Side-chain variants of an antibody Fv against a Vibrionaceae DUF2190 family protein

This site on the DUF2190 family protein from Vibrionaceae poses a mixed chemical problem. Its strands present tyrosines and aliphatic side chains beside glycines, while the adjoining loops add charges, hydroxyls and an amide. A binder has to cover the nonpolar surface while compensating any polar groups it takes out of water.

Target sequence: MRLLATNENLTLTAPSGGVQYGVPLKMGVVLVIPAMTVAEGQPFTGEVQGVFVGFPLKDGDTPNYAGEYAYFDSAASEFTLTKLTAPDDKPVGAFITEHETQALYVPGIL

Starting Fv: VH: QVQLVQSGAEVKKPGASVKVSCKASGYNFIDDLINWMRQAPGQGLEWMGWIIPEFDLTTYADKFQGRVTFTLDTSISTAYMELSRLRSDDTAVYYCARLELETRTYALDYWGQGTLVTVSS VL: DVVMTQSPLSLPVTLGQPASISCRSSQSLLHASGKNLLHWYLQKPGQSPQLLIYLASNRASGVPDRFSGSGSGTDFTLKISRVEAEDVGVYYCMQSIQLPYTFGQGTKLEIK

This is the structural model for those sequences.
């Protein structure tokens, strides 16, 4: 058994419709934040963990950034405080404050 | 009928460690935060930190950073607080409490009964 | 850290009379949702704290309507319209607008 890659960022193949820089999507169960814009079928770098700012938040949601679970609505391509139903029923991260900055913590996978 | 039940009182010597348990029932354990507080005899309440059960993510108040560890056993809906290098001024009642996320009150709505830890030589 | 200051710290009250407790914060507790993240707890003798009022003005389940909370921003008040013997204990305000969460010093309510 050997390491093939880390899961901090991955080289992935863009799905139908392509991907846009900074516009998050789910690829299977994996939340991916594209580091570039490419057309369908092209390779791209995707971030799969980290601490993010400038993420799309469901209109009307007001997290306190105090460890609330973040859910990703894959149909709307936005994060929410609201528990969702399958397939988006598992939290993808948490709204936190990192060095006085309100951010989204994404631990990766799951 | 949310309930948090803590382990019993402990007597420790300076330099030892203590581990307090907090067993939750009446709700889905991974949905909400567990917070830890303490109260020295005759004094007010002090927040020690919290743990996010789904991600095993912890935040500690600066005063306790490096001496406290929060852990979980989700299979038995139990949270743990371990405080190391105990000093006499760590003598206090230690509480766990739930912060429910869904209603967005950000209040500590249910508290354990408390665990007295006495540190004496 | 947000400093929470209660007054008075000792509150002797005649049974059946009103009582009022003040809580001031060093920073605004008003959240972007329009809610004040300020809560009141009662710690009865020999017991753990219990939630009394949440979000400045909402009574927790089972709390009698003689308890009321008011205020916004940095100034908050807990009122008891008619004090009963079971109201004896220490009252704490708590803020949850930012970490670390902080409590007031406590107000000890006693029947005189």
């Amino acid at each position: 058994m050997r390491l093939l890659a880390t899961n901090e960022n991955l080289t992935l193949t863009a799905p139908s419709g392509g991907v846009q820089y900074g516009v998050p999507l789910k690829m299977g169960v994996v939340l991916v934040i594209p580091a570039m814009t490419v057309a369908e079928g092209q390779p791209f770098t995707g971030e799969v963990q980290g601490v993010f700012v400038g993420f799309p938040l469901k209109d009307g949601d007001t997290p306190n950034y105090a460890g609330e679970y973040a859910y990703f609505d894959s149909a709307a391509s936005e994060f929410t405080l609201t528990k969702l139903t399958a397939p988006d029923d598992k939290p993808v991260g948490a709204f936190i404050t990192e060095h006085e900055t309100q951010a989204l913590y994404v631990p990766g996978i799951l | 009928q949310v309930q948090l039940v803590q382990s019993g009182a402990e007597v420790k010597k300076p330099g030892a460690s203590v581990k307090v348990s907090c067993k939750a029932s009446g709700y889905n354990f991974i949905d909400d935060l567990i917070n830890w507080m303490r109260q020295a005899p005759g004094q007010g309440l002090e927040w020690m930190g919290w743990i996010i059960p789904e991600f095993d993510l912890t935040t500690y108040a600066d005063k306790f950073q490096g001496r406290v560890t929060f852990t979980l056993d989700t299979s038995i809906s139990t949270a743990y607080m371990e405080l190391s290098r105990l000093r006499s001024d760590d003598t206090a009642v230690y509480y766990c409490a739930r912060l429910e996320l869904e209603t967005r009150t950000y209040a500590l709505d249910y508290w354990g009964q408390g665990t007295l830890v006495t540190v004496s030589s | 850290d947000v400093v929470m200051t209660q007054s008075p710290l000792s509150l002797p009250v005649t049974l059946g009379q009103p009582a009022s407790i003040s809580c001031r914060s060093s920073q605004s507790l008003l959240h972007a949702s329009g809610k004040n993240l300020l809560h009141w707890y009662l710690q009865k003798p020999g017991q753990s704290p219990q939630l009394l009022i949440y979000l400045a003005s909402n009574r927790a389940s089972g709390v009698p309507d003689r308890f009321s909370g008011s205020g916004s921003g940095t100034d908050f008040t807990l009122k008891i319209s008619r004090v009963e013997a079971e109201d004896v204990g220490v009252y704490y305000c708590m803020q949850s607008i930012q970490l670390p969460y902080t409590f007031g010093q406590g107000t000890k309510l006693e029947i005189k």

Residues are numbered sequentially along each chain. All structures and binding outcomes described here are computed rather than measured. Each trial mutates the working design, the best variant so far, and is compared with it.

In trial 1, heavy-chain I52L raises predicted affinity sharply. Ile52, in CDR-H2, lies against target Gly67 and Tyr69, whereas leucine keeps only Tyr69, and heavy-chain Glu54 loses its contact with target Pro91. These losses do not explain the gain, although moving the side-chain branch away from the backbone may ease the fit. Leu52 is carried forward.

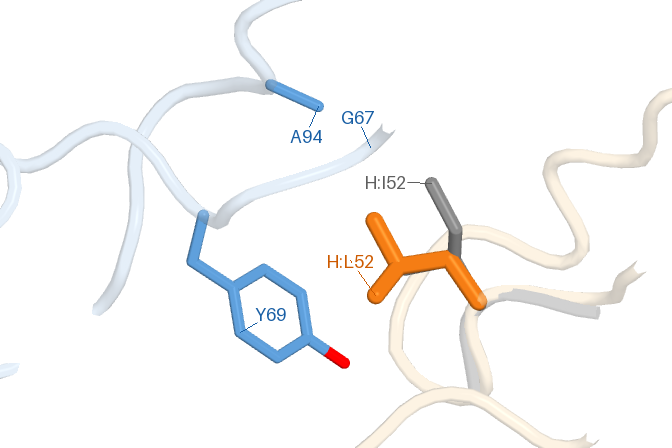
Heavy-chain I52L, with the old side chain in gray, the new one in orange, and target Gly67, Tyr69 and Ala94 in blue. The close-ups each come from a single predicted structure, whose polar contacts are dashed; some don't hold up in repeat predictions, and the text doesn't count them.

Trial 2, heavy-chain L101F, is strongly disfavored by the calculation. Leu101 in CDR-H3 rests on target Glu68 and Tyr69, and with phenylalanine there is no reliable model of the complex. The larger, rigid ring may not fit the space that leucine fills.

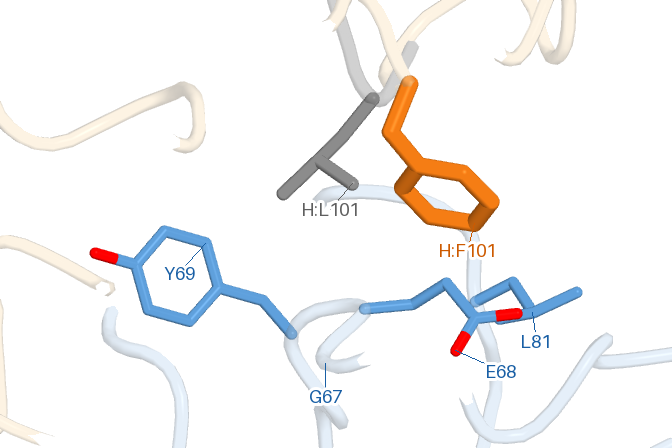
Heavy-chain L101F beside target Gly67, Glu68, Tyr69 and Leu81.

With light-chain S96D in trial 3, computed binding goes down steeply. Ser96 in CDR-L3 hydrogen-bonds through its backbone to target Asn64, and the variant cannot be placed with confidence. Aspartate offers the same backbone groups, so its added charge or bulk is the likelier cause.

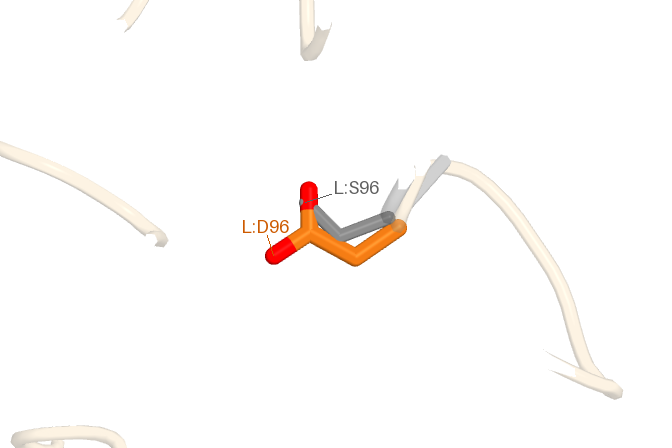
Light-chain S96D laid onto the working design's pose, with no target residue near enough to draw.

Heavy-chain L57M, in trial 4, lowers predicted affinity. Leu57 in CDR-H2 touches target Tyr105, and methionine keeps that contact while also reaching target Ile96. The extra reach may not repay the cost of ordering a more flexible side chain.

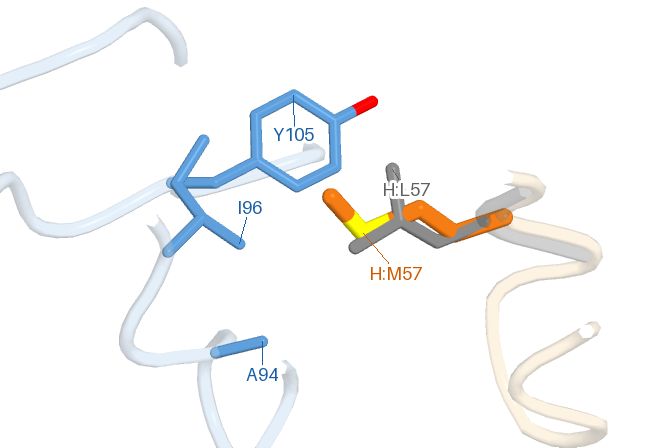
Heavy-chain L57M with target Ala94, Ile96 and Tyr105.

Trial 5 makes heavy-chain L57H, and predicted affinity falls a long way. Histidine still meets target Tyr105, but heavy-chain Trp50 parts from target Ala66, and heavy-chain Leu101 from target Glu68. A polar ring probably suits this patch less well than compact, nonpolar leucine, which stays in the working design.

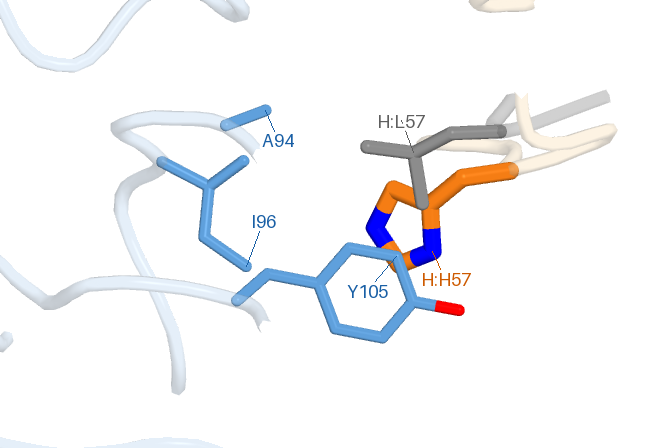
Heavy-chain L57H with target Ala94, Ile96 and Tyr105.

The calculation heavily disfavors heavy-chain R104G in trial 6. Arg104 in CDR-H3 lies along target Leu81 and hydrogen-bonds to target Thr82, while the glycine variant yields no dependable pose. Glycine removes the side chain and may also loosen the loop.

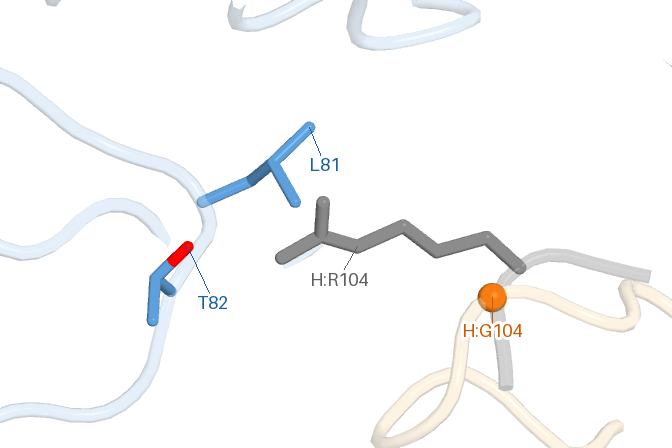
Heavy-chain R104G near target Leu81 and Thr82.

In trial 7, light-chain H31T sends computed binding far down. His31 in CDR-L1 sits against target Thr62 and Asn64, and with threonine the binding geometry becomes uncertain. A short, branched side chain plausibly cannot cover this target loop as the flat imidazole does.

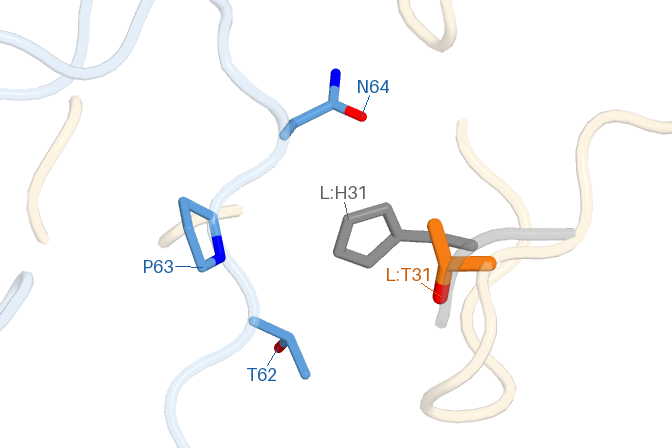
Light-chain H31T laid onto the working design's pose, with target Thr62, Pro63 and Asn64.

Trial 8, heavy-chain L33V, brings a large fall in predicted affinity. Leu33 in CDR-H1 only grazes target Ala66 and Gly67, and valine grazes Ala66 alone. Elsewhere, light-chain His31 gains a hydrogen bond to the backbone of target Pro63, and light-chain Leu37 meets target Asn64. However, heavy-chain Leu101 leaves target Tyr69, and light-chain Ile97 loses its backbone hydrogen bond to Asn64. Leu33 may therefore matter mainly for positioning other residues.

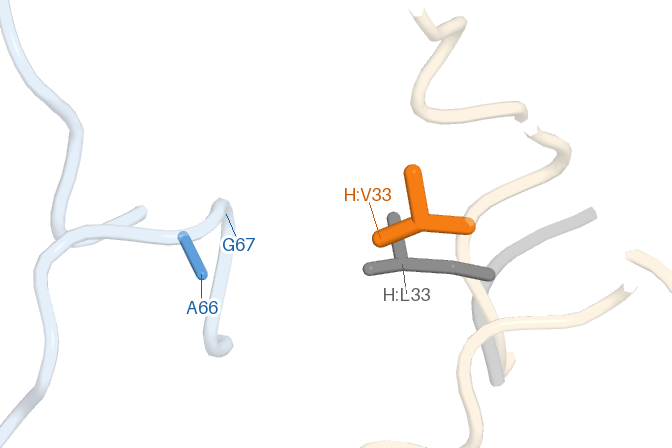
Heavy-chain L33V next to target Ala66 and Gly67.

Heavy-chain R104L is disfavored by the calculation in trial 9. Leucine preserves the packing against target Leu81 but not the hydrogen bond to Thr82, and the salt bridge between heavy-chain Asp31 and target Lys83 also disappears. The penalty is milder than with glycine, suggesting that both the aliphatic stem and the polar tip of arginine contribute.

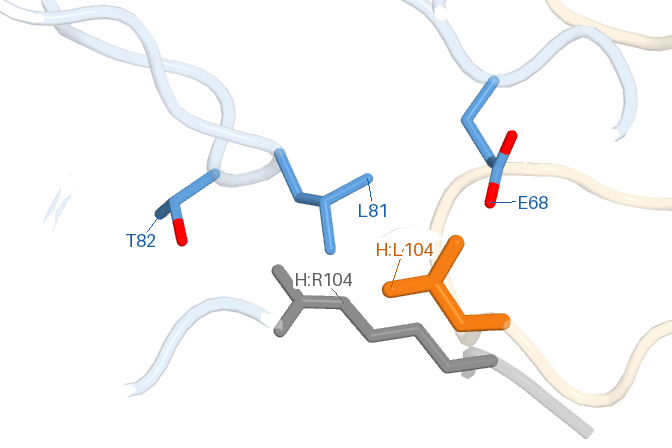
Heavy-chain R104L with target Glu68, Leu81 and Thr82.

In trial 10, light-chain H31A lowers computed binding. Where histidine covers target Thr62 and Asn64, alanine merely brushes Asn64, and heavy-chain Trp50 loses target Ala66. This again points to a useful role for the ring, though the contacts do not show why threonine fares worse than alanine.

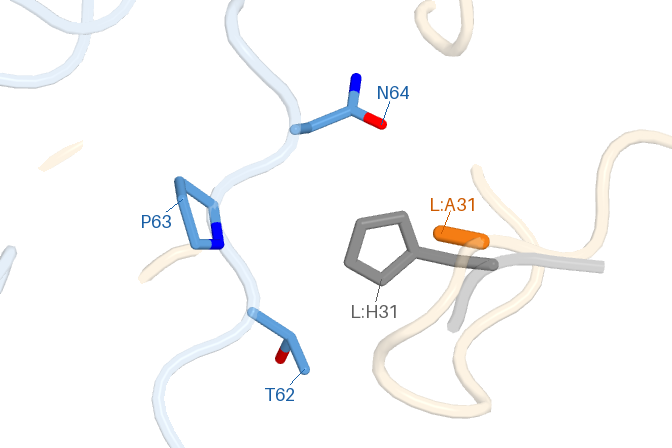
Light-chain H31A beside target Thr62, Pro63 and Asn64.

Predicted affinity falls with heavy-chain W50I in trial 11. Trp50 in CDR-H2 covers target Ala66 and Gly67, whereas isoleucine makes no persistent contact with the target. Heavy-chain Arg104 gains a salt bridge to target Asp61 and light-chain Leu99 reaches Ala66, but these apparently do not make up for the missing indole.

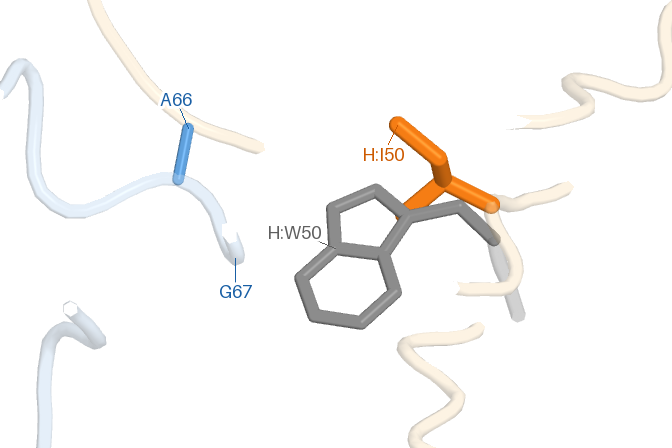
Heavy-chain W50I with target Ala66 and Gly67.

Trial 12 makes heavy-chain W50Q, and computed binding goes up. Glutamine exchanges the tryptophan's packing for a hydrogen bond to the backbone of target Ala66, and light-chain Leu99 settles against that alanine. Because the Leu99 contact also appears with isoleucine, the hydrogen bond is the more plausible source of the gain. Gln50 joins Leu52 in the working design.

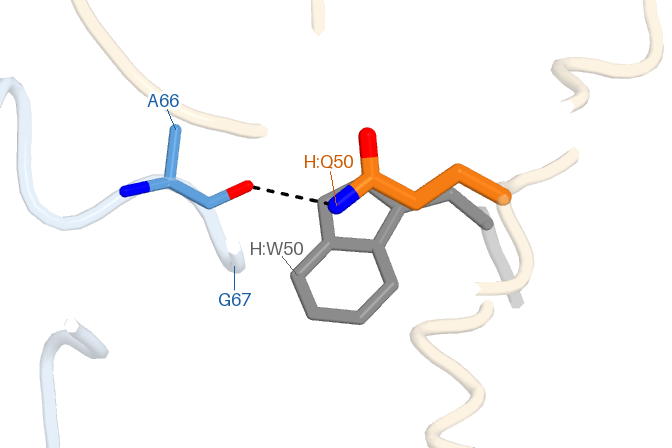
Heavy-chain W50Q with target Ala66 and Gly67.

Heavy-chain Y106W, in trial 13, leaves predicted affinity essentially unchanged. Either ring at this CDR-H3 position lies against target Asn64 and Glu68, but tryptophan lacks the tyrosine's hydrogen bond to Glu68. Light-chain His31 trades its Asn64 contact for a hydrogen bond to the backbone of target Pro63, and light-chain Ile97 loses its backbone bond to Asn64. The shared aromatic packing may be what matters most. Tyr106 is retained.

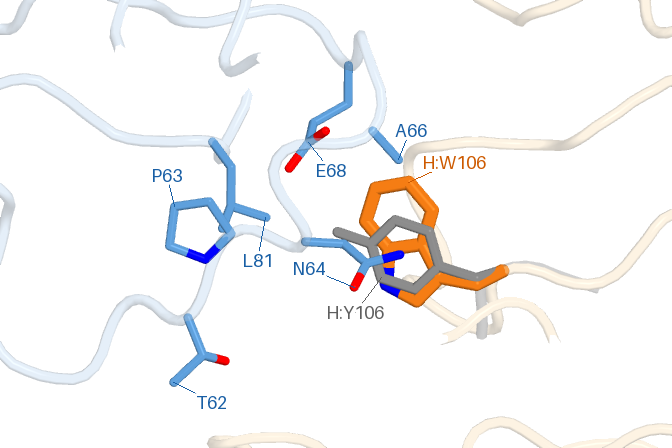
Heavy-chain Y106W among target residues including Pro63, Asn64 and Glu68.

In trial 14, heavy-chain I30F reduces computed binding greatly. This CDR-H1 position keeps its backbone hydrogen bond to target Tyr69, yet heavy-chain Leu101 loses Tyr69 and light-chain Leu99 loses target Ala66. The bulkier side chain may shift how the whole Fv sits.

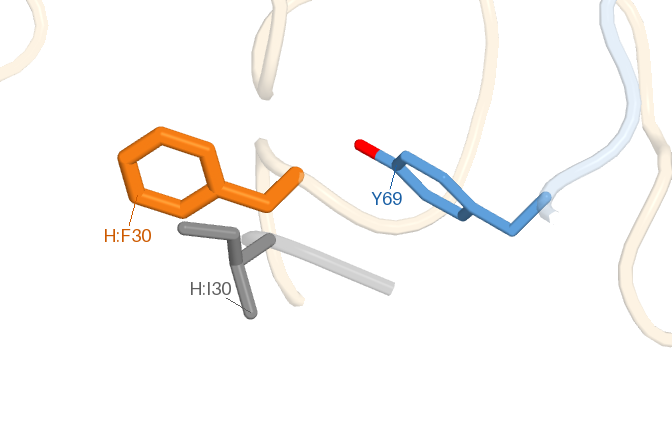
Heavy-chain I30F near target Tyr69.

Trial 15, the heavy-chain reversion L52I, is strongly disfavored by the calculation. Isoleucine touches target Gly67 as well as Tyr69, and heavy-chain Leu33 also closes on Gly67. Meanwhile heavy-chain Leu101 comes away from Tyr69, and light-chain Leu99 from target Ala66. Leucine is thus preferred with either tryptophan or glutamine at heavy-chain position 50, perhaps because isoleucine crowds the target backbone at Gly67.

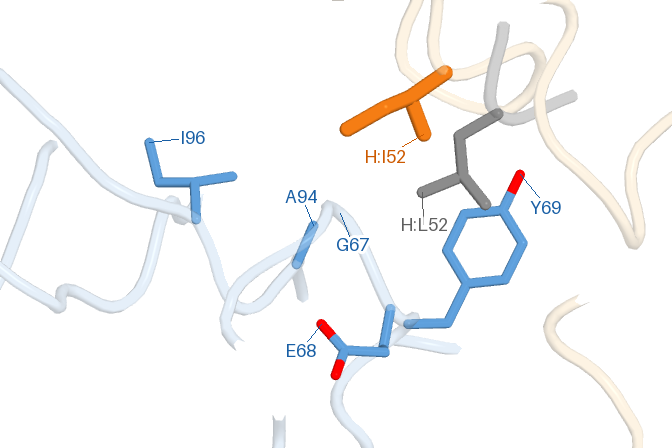
Heavy-chain L52I with target Gly67, Glu68, Tyr69, Ala94 and Ile96.

With heavy-chain E54Y in trial 16, predicted affinity rises. In the working design, Glu54 of CDR-H2 contacts target Tyr69 and Pro91 and hydrogen-bonds through its backbone to Tyr69. Tyrosine keeps all of this and extends to target Lys90 and Leu110. Its ring probably suits the proline, leucine and lysine stem better than a carboxylate does. Tyr54 is kept.

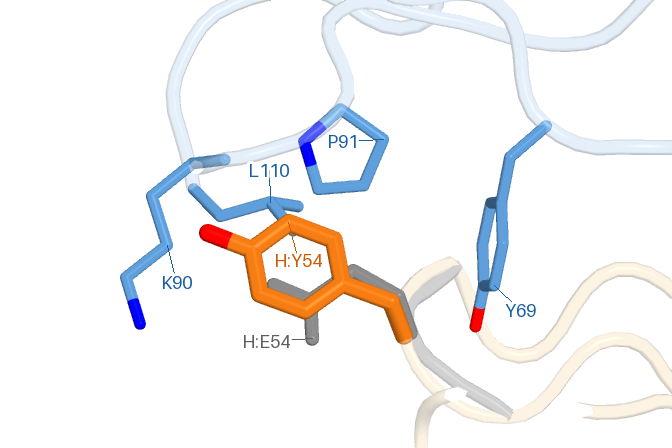
Heavy-chain E54Y with target Tyr69, Lys90, Pro91 and Leu110.

The best design of the series carries heavy-chain W50Q/I52L/E54Y. Its computed binding is far above that of the starting Fv, and its interface is modelled with confidence.

Final Fv: VH: QVQLVQSGAEVKKPGASVKVSCKASGYNFIDDLINWMRQAPGQGLEWMGQILPYFDLTTYADKFQGRVTFTLDTSISTAYMELSRLRSDDTAVYYCARLELETRTYALDYWGQGTLVTVSS VL: DVVMTQSPLSLPVTLGQPASISCRSSQSLLHASGKNLLHWYLQKPGQSPQLLIYLASNRASGVPDRFSGSGSGTDFTLKISRVEAEDVGVYYCMQSIQLPYTFGQGTKLEIK

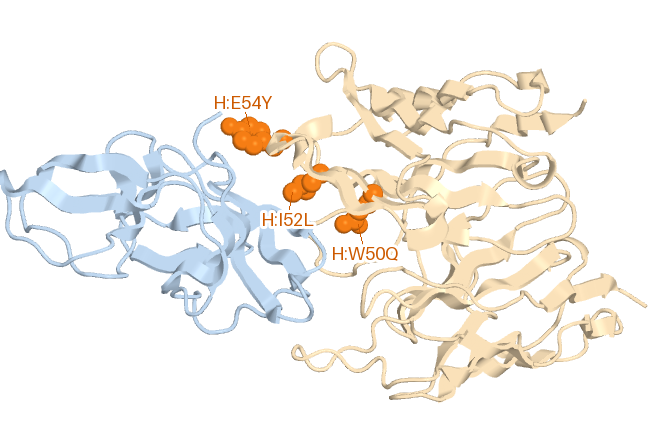
The whole final complex, with the target in pale blue, the binder in pale orange and the heavy-chain W50Q/I52L/E54Y side chains as orange spheres.

The predictions favor a binder that surrounds target Tyr69 with well-fitted hydrophobic side chains: leucines at heavy-chain positions 52 and 101, and aromatic rings at 54 and 55 that continue onto target Pro91 and Leu110. Elsewhere on the heavy chain, they favor glutamine at 50 for the backbone of target Ala66, leucine at 57 for target Tyr105, and tyrosine or tryptophan at 106 for target Asn64 and Glu68. Heavy-chain position 104 suits arginine, which in the final model engages target Asp61 as well as Leu81 and Thr82. The target loop around Asn64 is held by light-chain His31 and the backbones of light-chain Ser96 and Ile97. Heavy-chain Phe55 and Asp31, the latter paired with target Lys83, are supported by modelled contacts only, since no trial varies them.

The calculation disfavors phenylalanine at heavy-chain 30 or 101, beta-branched replacements at heavy-chain 33, 50 or 52, and methionine or histidine at heavy-chain 57. It also penalizes shorter side chains at heavy-chain 104 or light-chain 31, and aspartate at light-chain 96. Added contacts alone do not ensure higher predicted affinity, which appears to depend on each side chain matching the local shape and polarity without displacing its neighbors.